# Swaps in a minibinder designed against ArfA

The target was peptidoglycan-binding protein ArfA from the Burkholderia cepacia complex.

Target sequence: MLSERADHTYSQVSVTGFTDSVGSDDYNLALSKRRAESVAAYLKAHGLKTDSLTVTGRGKADPVASNATPEGRATNRRVEISLTR

Starting binder: EDYFFAFNDRIKIKKDKDGHFTVYLYFPDDDDDDDDELLRLAKNLIKAKKQAEKILENIDDDDDDDKELAKIALIVLKVNLEDYIQDYLEEKEQ

Co-folded model of the target and the binder:
């Protein structure tokens, strides 16, 4: 039933924001959460359907590149959107 | 290559072996008030939007999941562009 009506339905969508290491923990948590919320709201307004939507700000946690270089910091400043069917 | 779609260092989409998609959106440094950086970002995002539209037109219609994720990538790209342009315009009005 649900699969027939929802060509683009996902069982879980996770929108997680991240920052680089510059700035305070509290500032980066708020920034990452704001970025994630903006992305999630836009996706919902444009037809995203999901049973479970999680929106999280992780601040400067979980770097994926070195914060010692400008290039690494740019890679850490991101939002990850995970789409699970 | 793990990426379904990539434009410079701004947007990447990855599809894992289970068919799950992850979209990565990359942001400039918030402390950078350089007008040239904002204009360069806006120009790059406009180019990324045009490239994503061309890729969407070429996606095989038999793969509806990939076509829908390309549409989601375009929507997410639009959000990034509007946010940066809005911030730029508000700074210039002050």
């Amino acid at each position: 039933m649900l699969s027939e009506r929802a060509d683009h339905t996902y069982s879980q969508v996770s929108v997680t924001g991240f920052t680089d290491s510059v700035g305070s923990d509290d500032y980066n948590l708020a920034l990452s959460k704001r970025r994630a919320e903006s992305v999630a709201a836009y996706l919902k307004a444009h037809g995203l359907k999901t049973d479970s939507l999680t929106v999280t700000g992780r601040g400067k946690a979980d770097p994926v590149a070195s914060n010692a270089t400008p290039e690494g910091r740019a890679t850490n400043r991101r939002v990850e959107i995970s789409l699970t069917r | 290559e793990d990426y379904f779609f990539a434009f410079n260092d701004r947007i990447k989409i990855k599809k894992d072996k289970d068919g799950h998609f992850t979209v990565y959106l990359y942001f400039p440094d918030d402390d950078d008030d350089d007008d040239d950086e904002l204009l360069r970002l806006a120009k790059n995002l406009i180019k990324a939007k045009k490239q994503a539209e061309k890729i969407l037109e070429n996606i095989d219609d038999d793969d509806d999941d990939d076509k829908e994720l390309a549409k989601i990538a375009l929507i997410v790209l639009k959000v990034n562009l509007e946010d940066y342009i809005q911030d730029y315009l508000e700074e210039k009005e002050q």

All structures and outcomes described here were predicted by computation, and none was measured.

## 1. Leu25→Tyr and Val76→Ala

With Leu25→Tyr and Val76→Ala, the predicted interface was worse than that of the starting design, which remained the working design. Leu25, on binder strand 3, had paired its backbone with target Val79 and rested against target Val39. Val76, on binder helix 2, had touched target Leu43. The mutant could not be placed reliably; crowding by tyrosine or lost packing at alanine may have contributed.

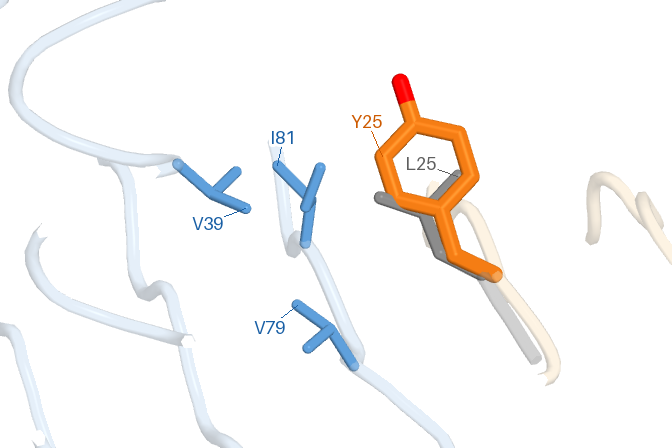
Leu25→Tyr near target Val39, Val79 and Ile81, with the old side chain gray, the new one orange and target residues blue. Dashes in these pictures mark polar contacts in a single prediction; the text follows the consensus of the predictions, so the two can differ.

## 2. Val23→Ile, Phe27→Tyr and Glu68→His

Val23→Ile, Phe27→Tyr and Glu68→His gave a predicted improvement in binding, and all were kept. On strand 3, Ile23 preserved the pairing and packing with target Ile81, while Tyr27 lay against target Arg35, Arg77, Arg78 and Val79 as phenylalanine had. On helix 2, His68 retained target His8 and reached target Leu2, which binder Ile75 now also touched. This broader contact may have helped, although no swap was isolated.

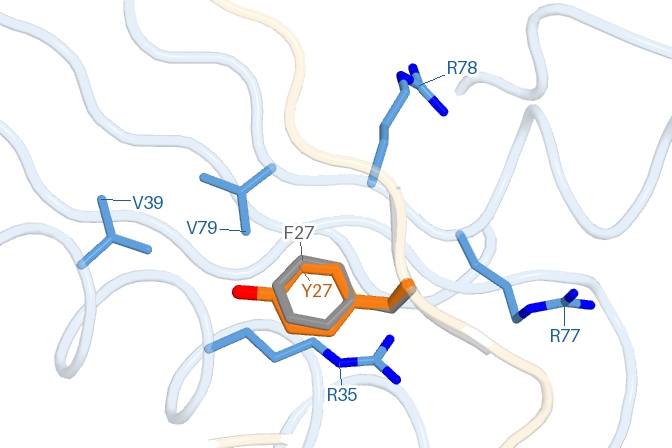
Phe27→Tyr among target Arg35, Val39, Arg77, Arg78 and Val79.

## 3. Val79→Ala

Once binder Val79→Ala was introduced, the working design was predicted to be outperformed, and the swap was carried forward. Both side chains met target Tyr42 from helix 2. The smaller, helix-favoring alanine may have let the helix sit more comfortably against that ring.

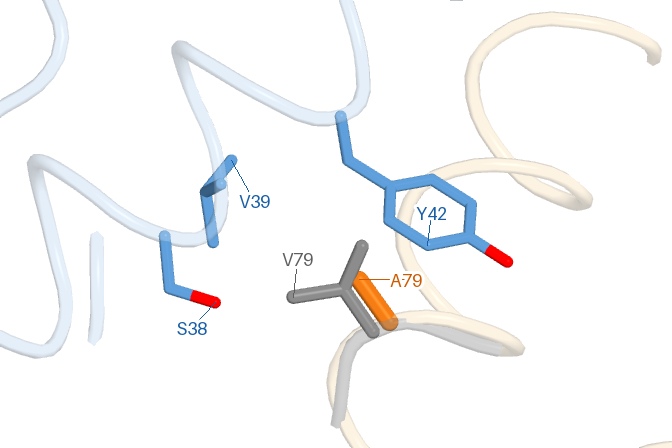
Binder Val79→Ala beside target Ser38, Val39 and Tyr42.

## 4. Tyr26→Gly and His68→Glu

After Tyr26→Gly and His68→Glu, predicted affinity was lower, and neither was kept. Tyr26, on strand 3, had covered target Thr75 and Arg78, whereas glycine only grazed target Arg77. Glu68 still touched target His8 and hydrogen-bonded to target Tyr10, but no longer packed against that ring. The strand slipped out of register, pairing binder Phe21 with target Ile81 and binder Ile23 with target Val79. Because the starting design held its register with Glu68, flexible glycine was the likelier cause.

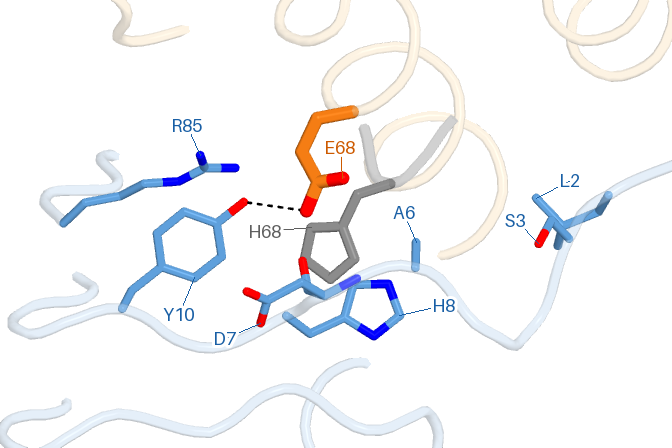
His68→Glu near target Leu2, His8, Tyr10 and Arg85.

## 5. Phe21→Arg and Asp83→Arg

The modelled interface with Phe21→Arg and Asp83→Arg was better than that of the working design, and both were adopted. Arg21, on strand 3, kept the backbone bond to target Leu83 but gave up side-chain packing there. On helix 2, Arg83 traded a hydrogen bond to target Ser38 for a faint contact with target Tyr42. These losses did not explain the gain.

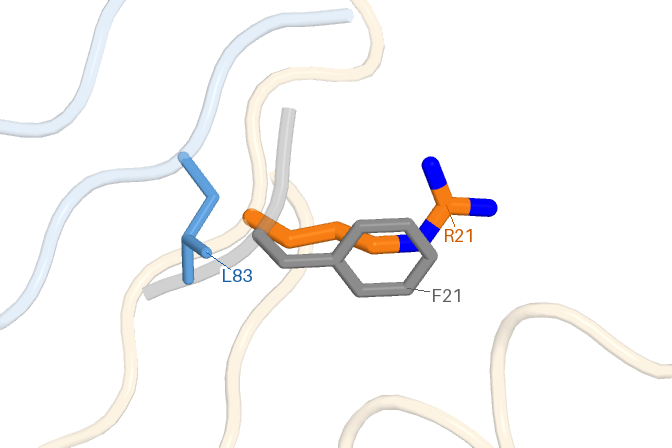
Phe21→Arg beside target Leu83.

## 6. Arg21→Met, Leu25→Phe and Asn80→Ile

Arg21→Met, Leu25→Phe and Asn80→Ile yielded a binder predicted to be impaired, and were discarded. Met21 restored packing on target Leu83, and Phe25 kept the backbone bond to target Val79. On helix 2, Ile80 lost asparagine's light contacts with target Ser38, Val39 and Tyr42. Binder Ile72 and Ile75 also left target Leu2, suggesting that the helix was less well seated.

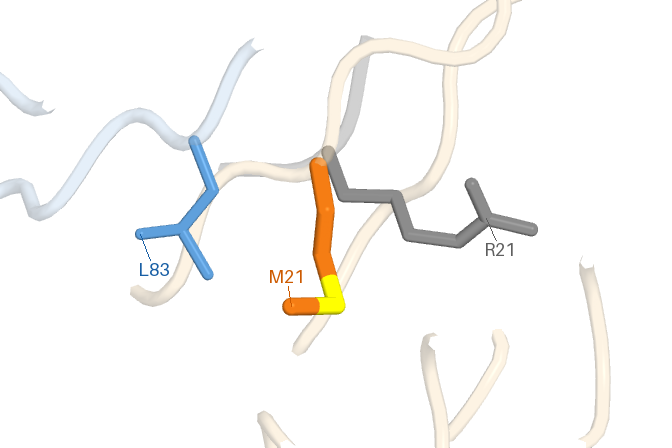
Arg21→Met beside target Leu83.

## 7. Asp64→Pro and Ile75→Val

Against Asp64→Pro with Ile75→Val, the working design was predicted to remain by far the better binder. Loop residue Asp64 had no stable partner, and proline merely brushed target His8. Ile75 had spanned target Leu2 and His46, but the shorter valine held only His46. Reduced hydrophobic reach or a stiffer loop could have been responsible.

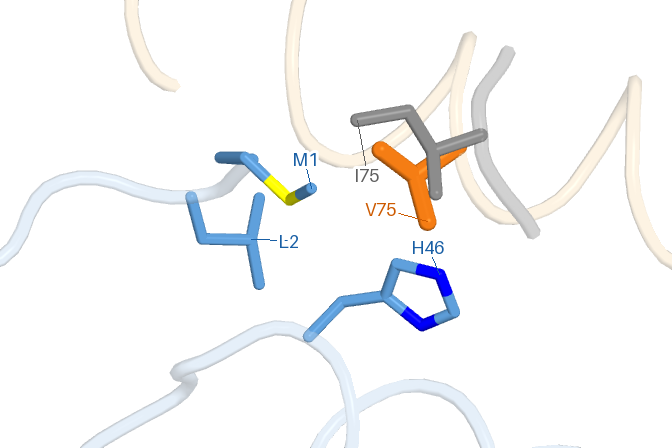
Ile75→Val near target Met1, Leu2 and His46.

## 8. His20→Asn and Asn80→Ala

Following His20→Asn and Asn80→Ala, computed affinity fell, and the working design stood. His20, on strand 3, had rested on target Thr84; the smaller asparagine only skimmed target Leu83, Thr84 and Arg85. Ala80 made no lasting contact. A new contact between binder Ile75 and target Tyr42 apparently did not compensate.

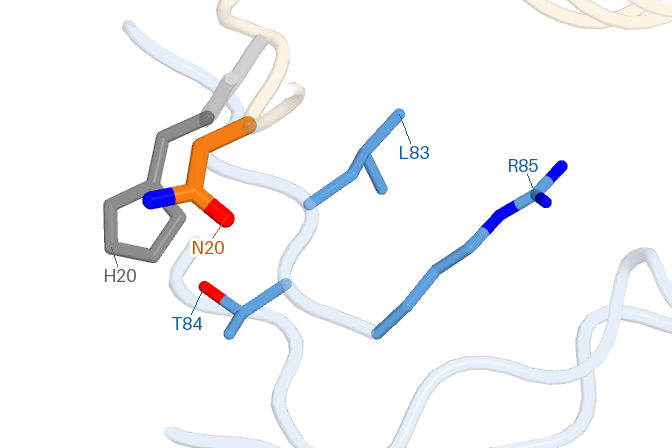
His20→Asn near target Leu83, Thr84 and Arg85.

## 9. Tyr26→Glu and Asn80→Ala

For Tyr26→Glu with Asn80→Ala, the predicted interface was far worse, and the mutant was dropped. No dependable binding arrangement emerged. Ala80 had accompanied a smaller decline in mutant 8, which cast suspicion on Glu26. Glutamate might attract target Arg78, but it lacks the broad ring that had lain over that residue and target Thr75.

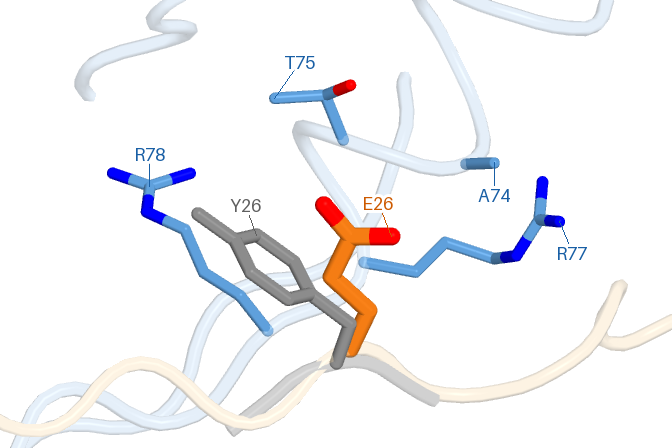
Tyr26→Glu near target Ala74, Thr75, Arg77 and Arg78.

## 10. Asp29→Tyr, His68→Lys and Lys71→Ile

Asp29→Tyr, His68→Lys and Lys71→Ile produced a severely impaired binder in the prediction, and none was retained. Loop position 29 stayed in marginal contact with target Arg77. On helix 2, Lys68 lost histidine's hydrogen bond and packing with target Tyr10, and Ile71 lost a faint contact with target Met1. Binder Ile75 also left target Leu2, so a looser hold on the target's N-terminal segment was a plausible cause.

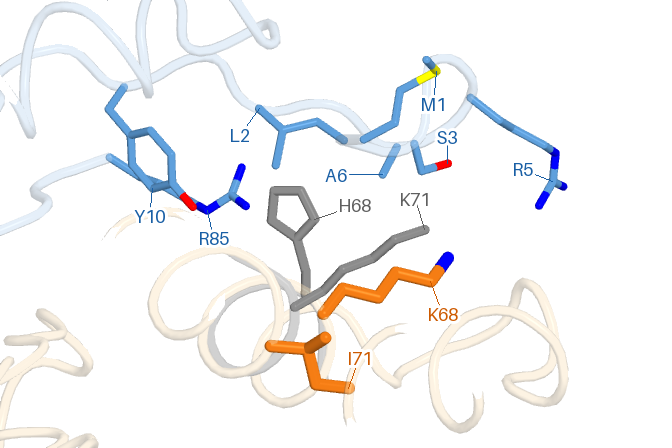
His68→Lys and Lys71→Ile near target Met1, Leu2, Arg5 and Tyr10.

## 11. Ile23→His and Asp65→Gln

With Ile23→His and Asp65→Gln in place, the working design was expected to bind far better than the mutant, and was retained. Ile23 had nestled against target Ile81 and Leu83, a nonpolar surface probably ill suited to histidine. Asp65, on helix 2, had formed a salt bridge with target Arg85, which neutral glutamine cannot make. The mutant's placement was too uncertain to assign new contacts.

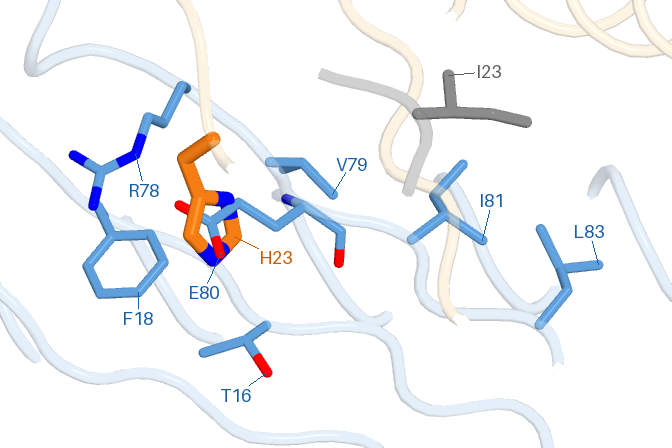
Ile23→His laid onto the earlier design's pose, near target Phe18, Val79, Ile81 and Leu83.

## 12. Arg21→Glu and Leu25→Phe

After Arg21→Glu and Leu25→Phe, modelled affinity was lower, and both were set aside. The backbone bonds to target Leu83 and Val79 survived, and binder Ile75 gained target Tyr42, so the contacts left the decline unexplained. Every aromatic replacement of Leu25 had now accompanied a setback, hinting at limited room, though none was tested alone.

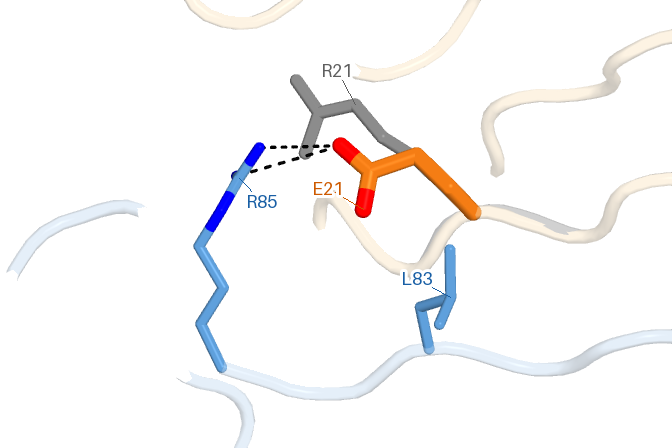
Arg21→Glu near target Leu83 and Arg85.

## 13. Asp9→Gly and Arg83→Glu

With Asp9→Gly and Arg83→Glu, the computed interface was better, and this mutant became the working design. Loop position 9 had no persistent target contact with either residue. Glu83 hydrogen-bonded to target Tyr42, which arginine had only grazed, and binder Asp62 gained a salt bridge with target Arg5. These polar links may have outweighed the contacts that binder His68 and Ile72 lost with target Tyr10.

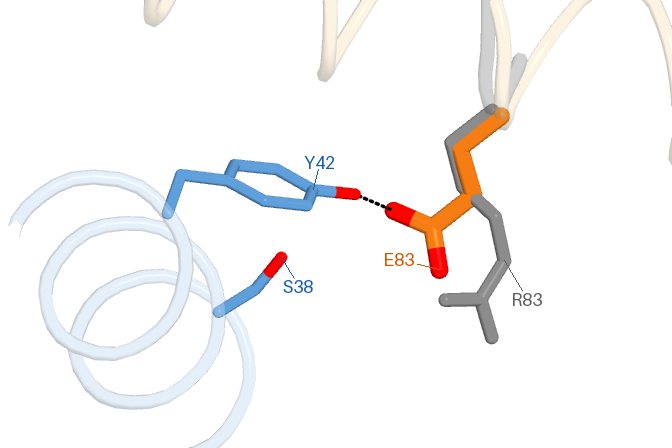
Arg83→Glu near target Ser38 and Tyr42.

## 14. His20→Asp and Asp64→Pro

His20→Asp and Asp64→Pro gave a binder predicted to be greatly impaired, and were not kept. Asp20 still touched target Thr84, and Pro64 stayed clear of the target. However, binder Asp62, Leu69 and Glu83 parted from target Arg5, Leu83 and Tyr42, respectively. Proline may have acted indirectly by constraining the loop leading into helix 2.

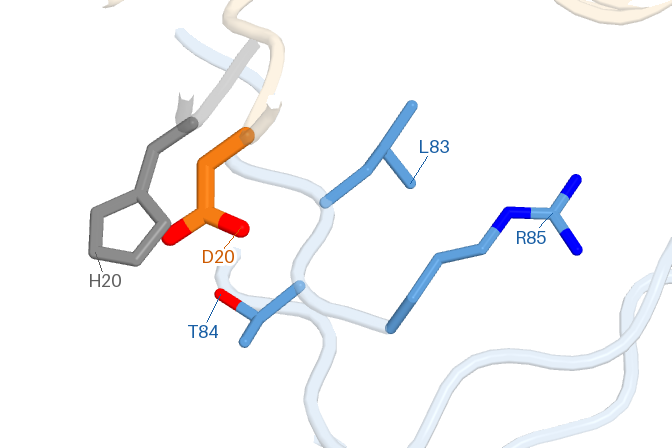
His20→Asp near target Leu83, Thr84 and Arg85.

## 15. Pro28→Phe and Asp64→Pro

Compared with Pro28→Phe plus Asp64→Pro, the working design was predicted to be much the stronger binder, and it stayed. Pro28, just past strand 3, had skimmed target Arg35 and Arg77; phenylalanine skimmed only Arg77. Pro64 again found no partner, and the salt bridge from binder Asp62 to target Arg5 disappeared. Binder Ile23 and Leu25 also lost target Leu83 and Val39, respectively. Pro64 accompanied a large decline each time, but always alongside another swap.

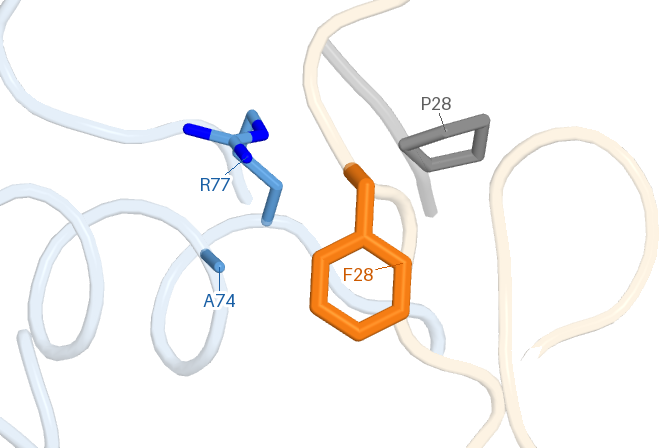
Pro28→Phe near target Ala74 and Arg77.

## 16. Arg21→Ala, Asp62→Gly and Asn80→Leu

Following Arg21→Ala, Asp62→Gly and Asn80→Leu, predicted affinity was far lower, and all were discarded. Ala21 preserved the backbone bond to target Leu83. Gly62 removed the loop's salt bridge to target Arg5, and Leu80 lost asparagine's light contacts around target Tyr42, as did the hydrogen bond from binder Glu83. Renewed contacts with target Tyr10 seemingly did not offset these losses.

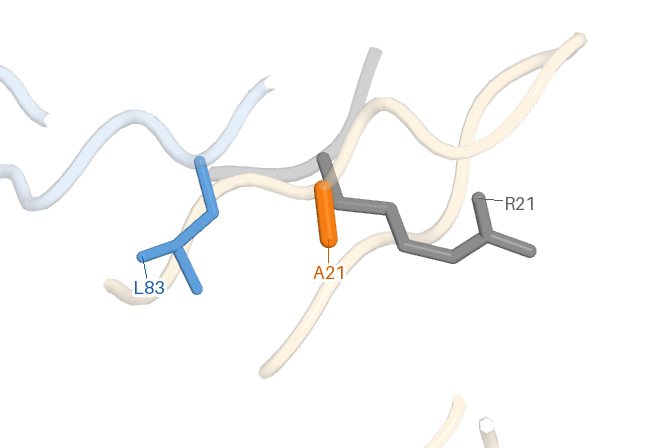
Arg21→Ala beside target Leu83.

## 17. Ile75→Val

For Ile75→Val alone, the predicted interface was far worse, and isoleucine was retained. Ile75 had touched target Met1, Leu2 and His46. Valine kept Leu2 and His46 and met target Tyr42 and Leu43, but lost Met1. Binder Leu25, Asp62 and Leu69 also lost partners, although Asp64 took over the salt bridge to target Arg5. Removing one methylene group may have altered how the whole helix settled.

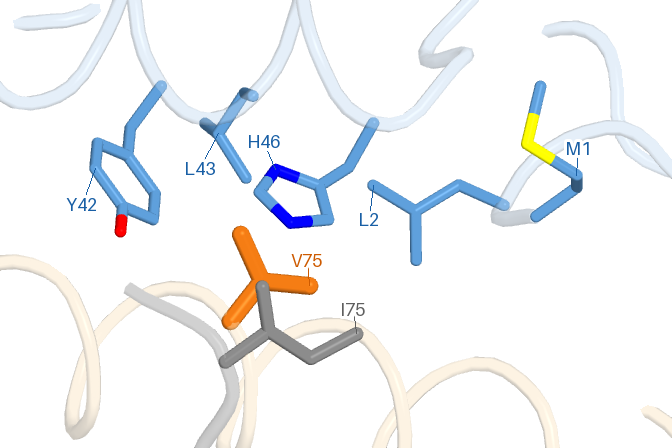
Ile75→Val among target Met1, Leu2, Tyr42, Leu43 and His46.

## 18. His20→Asp and Ile75→Val

His20→Asp with Ile75→Val yielded a binder predicted to be impaired, leaving the working design unchanged. Asp20 maintained contact with target Thr84. Val75 touched target Tyr42 and His46 but lost Met1 and Leu2, again suggesting insufficient reach, and binder Asp62 separated from target Arg5. The contacts did not reveal why the decline was milder than with valine alone.

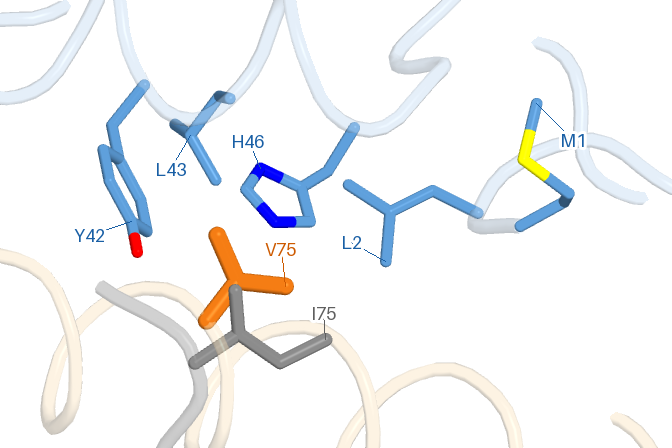
Ile75→Val near target Met1, Leu2, Tyr42, Leu43 and His46.

## 19. Val76→Ala

Against Val76→Ala, the working design was predicted to remain the better binder, and valine was kept. Val76 had reached target Val39 and Leu43, whereas alanine reached only Leu43, and binder Glu83 lost its bond to target Tyr42. This hydrophobic site appeared to need valine's bulk, so the swap may also have contributed to the result of mutant 1.

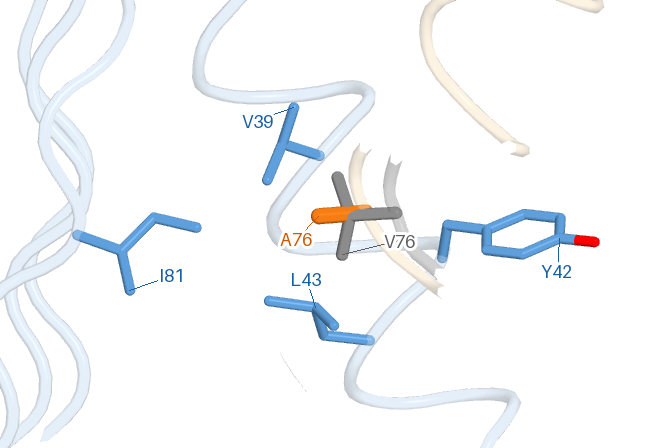
Val76→Ala among target Val39, Tyr42, Leu43 and Ile81.

## The final design and what the target favored

The best design was mutant 13, which carried Asp9→Gly, Phe21→Arg, Val23→Ile, Phe27→Tyr, Glu68→His, Val79→Ala and Asp83→Glu relative to the start. It was predicted to bind far better than the starting design, with a confidently modelled interface.

Final binder: EDYFFAFNGRIKIKKDKDGHRTIYLYYPDDDDDDDDELLRLAKNLIKAKKQAEKILENIDDDDDDDKHLAKIALIVLKANLEEYIQDYLEEKEQ

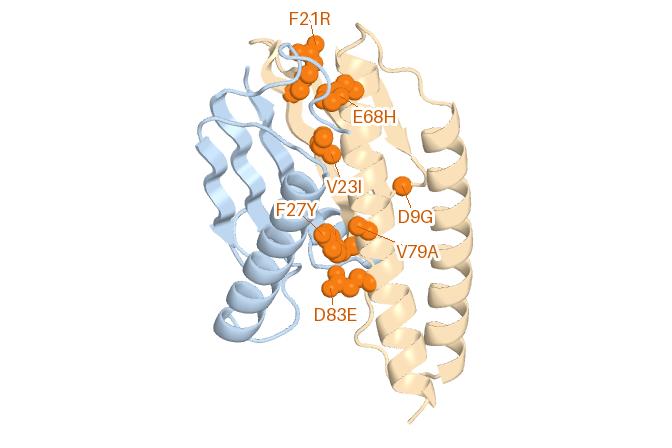
The final complex, with the target pale blue, the binder pale orange and side chains that differ from the start as orange spheres.

The predictions favored a strand that paired binder positions 21, 23, 25 and 27 with target Leu83, Ile81, Val79 and Arg77. The preferred designs had aliphatic side chains at 23 and 25, aromatic rings at 26 and 27 against target Arg78 and its neighbors, and histidine at 20 against target Thr84. Position 21 did not appear to need a hydrophobic side chain.

On helix 2, single swaps gave the clearest guidance: isoleucine at 75 toward target Met1, Leu2 and His46, valine at 76 against target Val39 and Leu43, and small alanine at 79 against target Tyr42. Binder His68 and Ile72 added contact with target Leu2. Acidic binder residues completed the interface, with Asp62 and Asp63 at target Arg5, Asp65 at target Arg85 and Glu83 at target Tyr42.

The predictions disfavored shortening binder Ile75 or Val76. With less certainty, because these swaps came only in combinations, they also disfavored histidine at 23, aromatic rings at 25, proline at 64, nonpolar residues at 80 and replacement of Tyr26 or His68.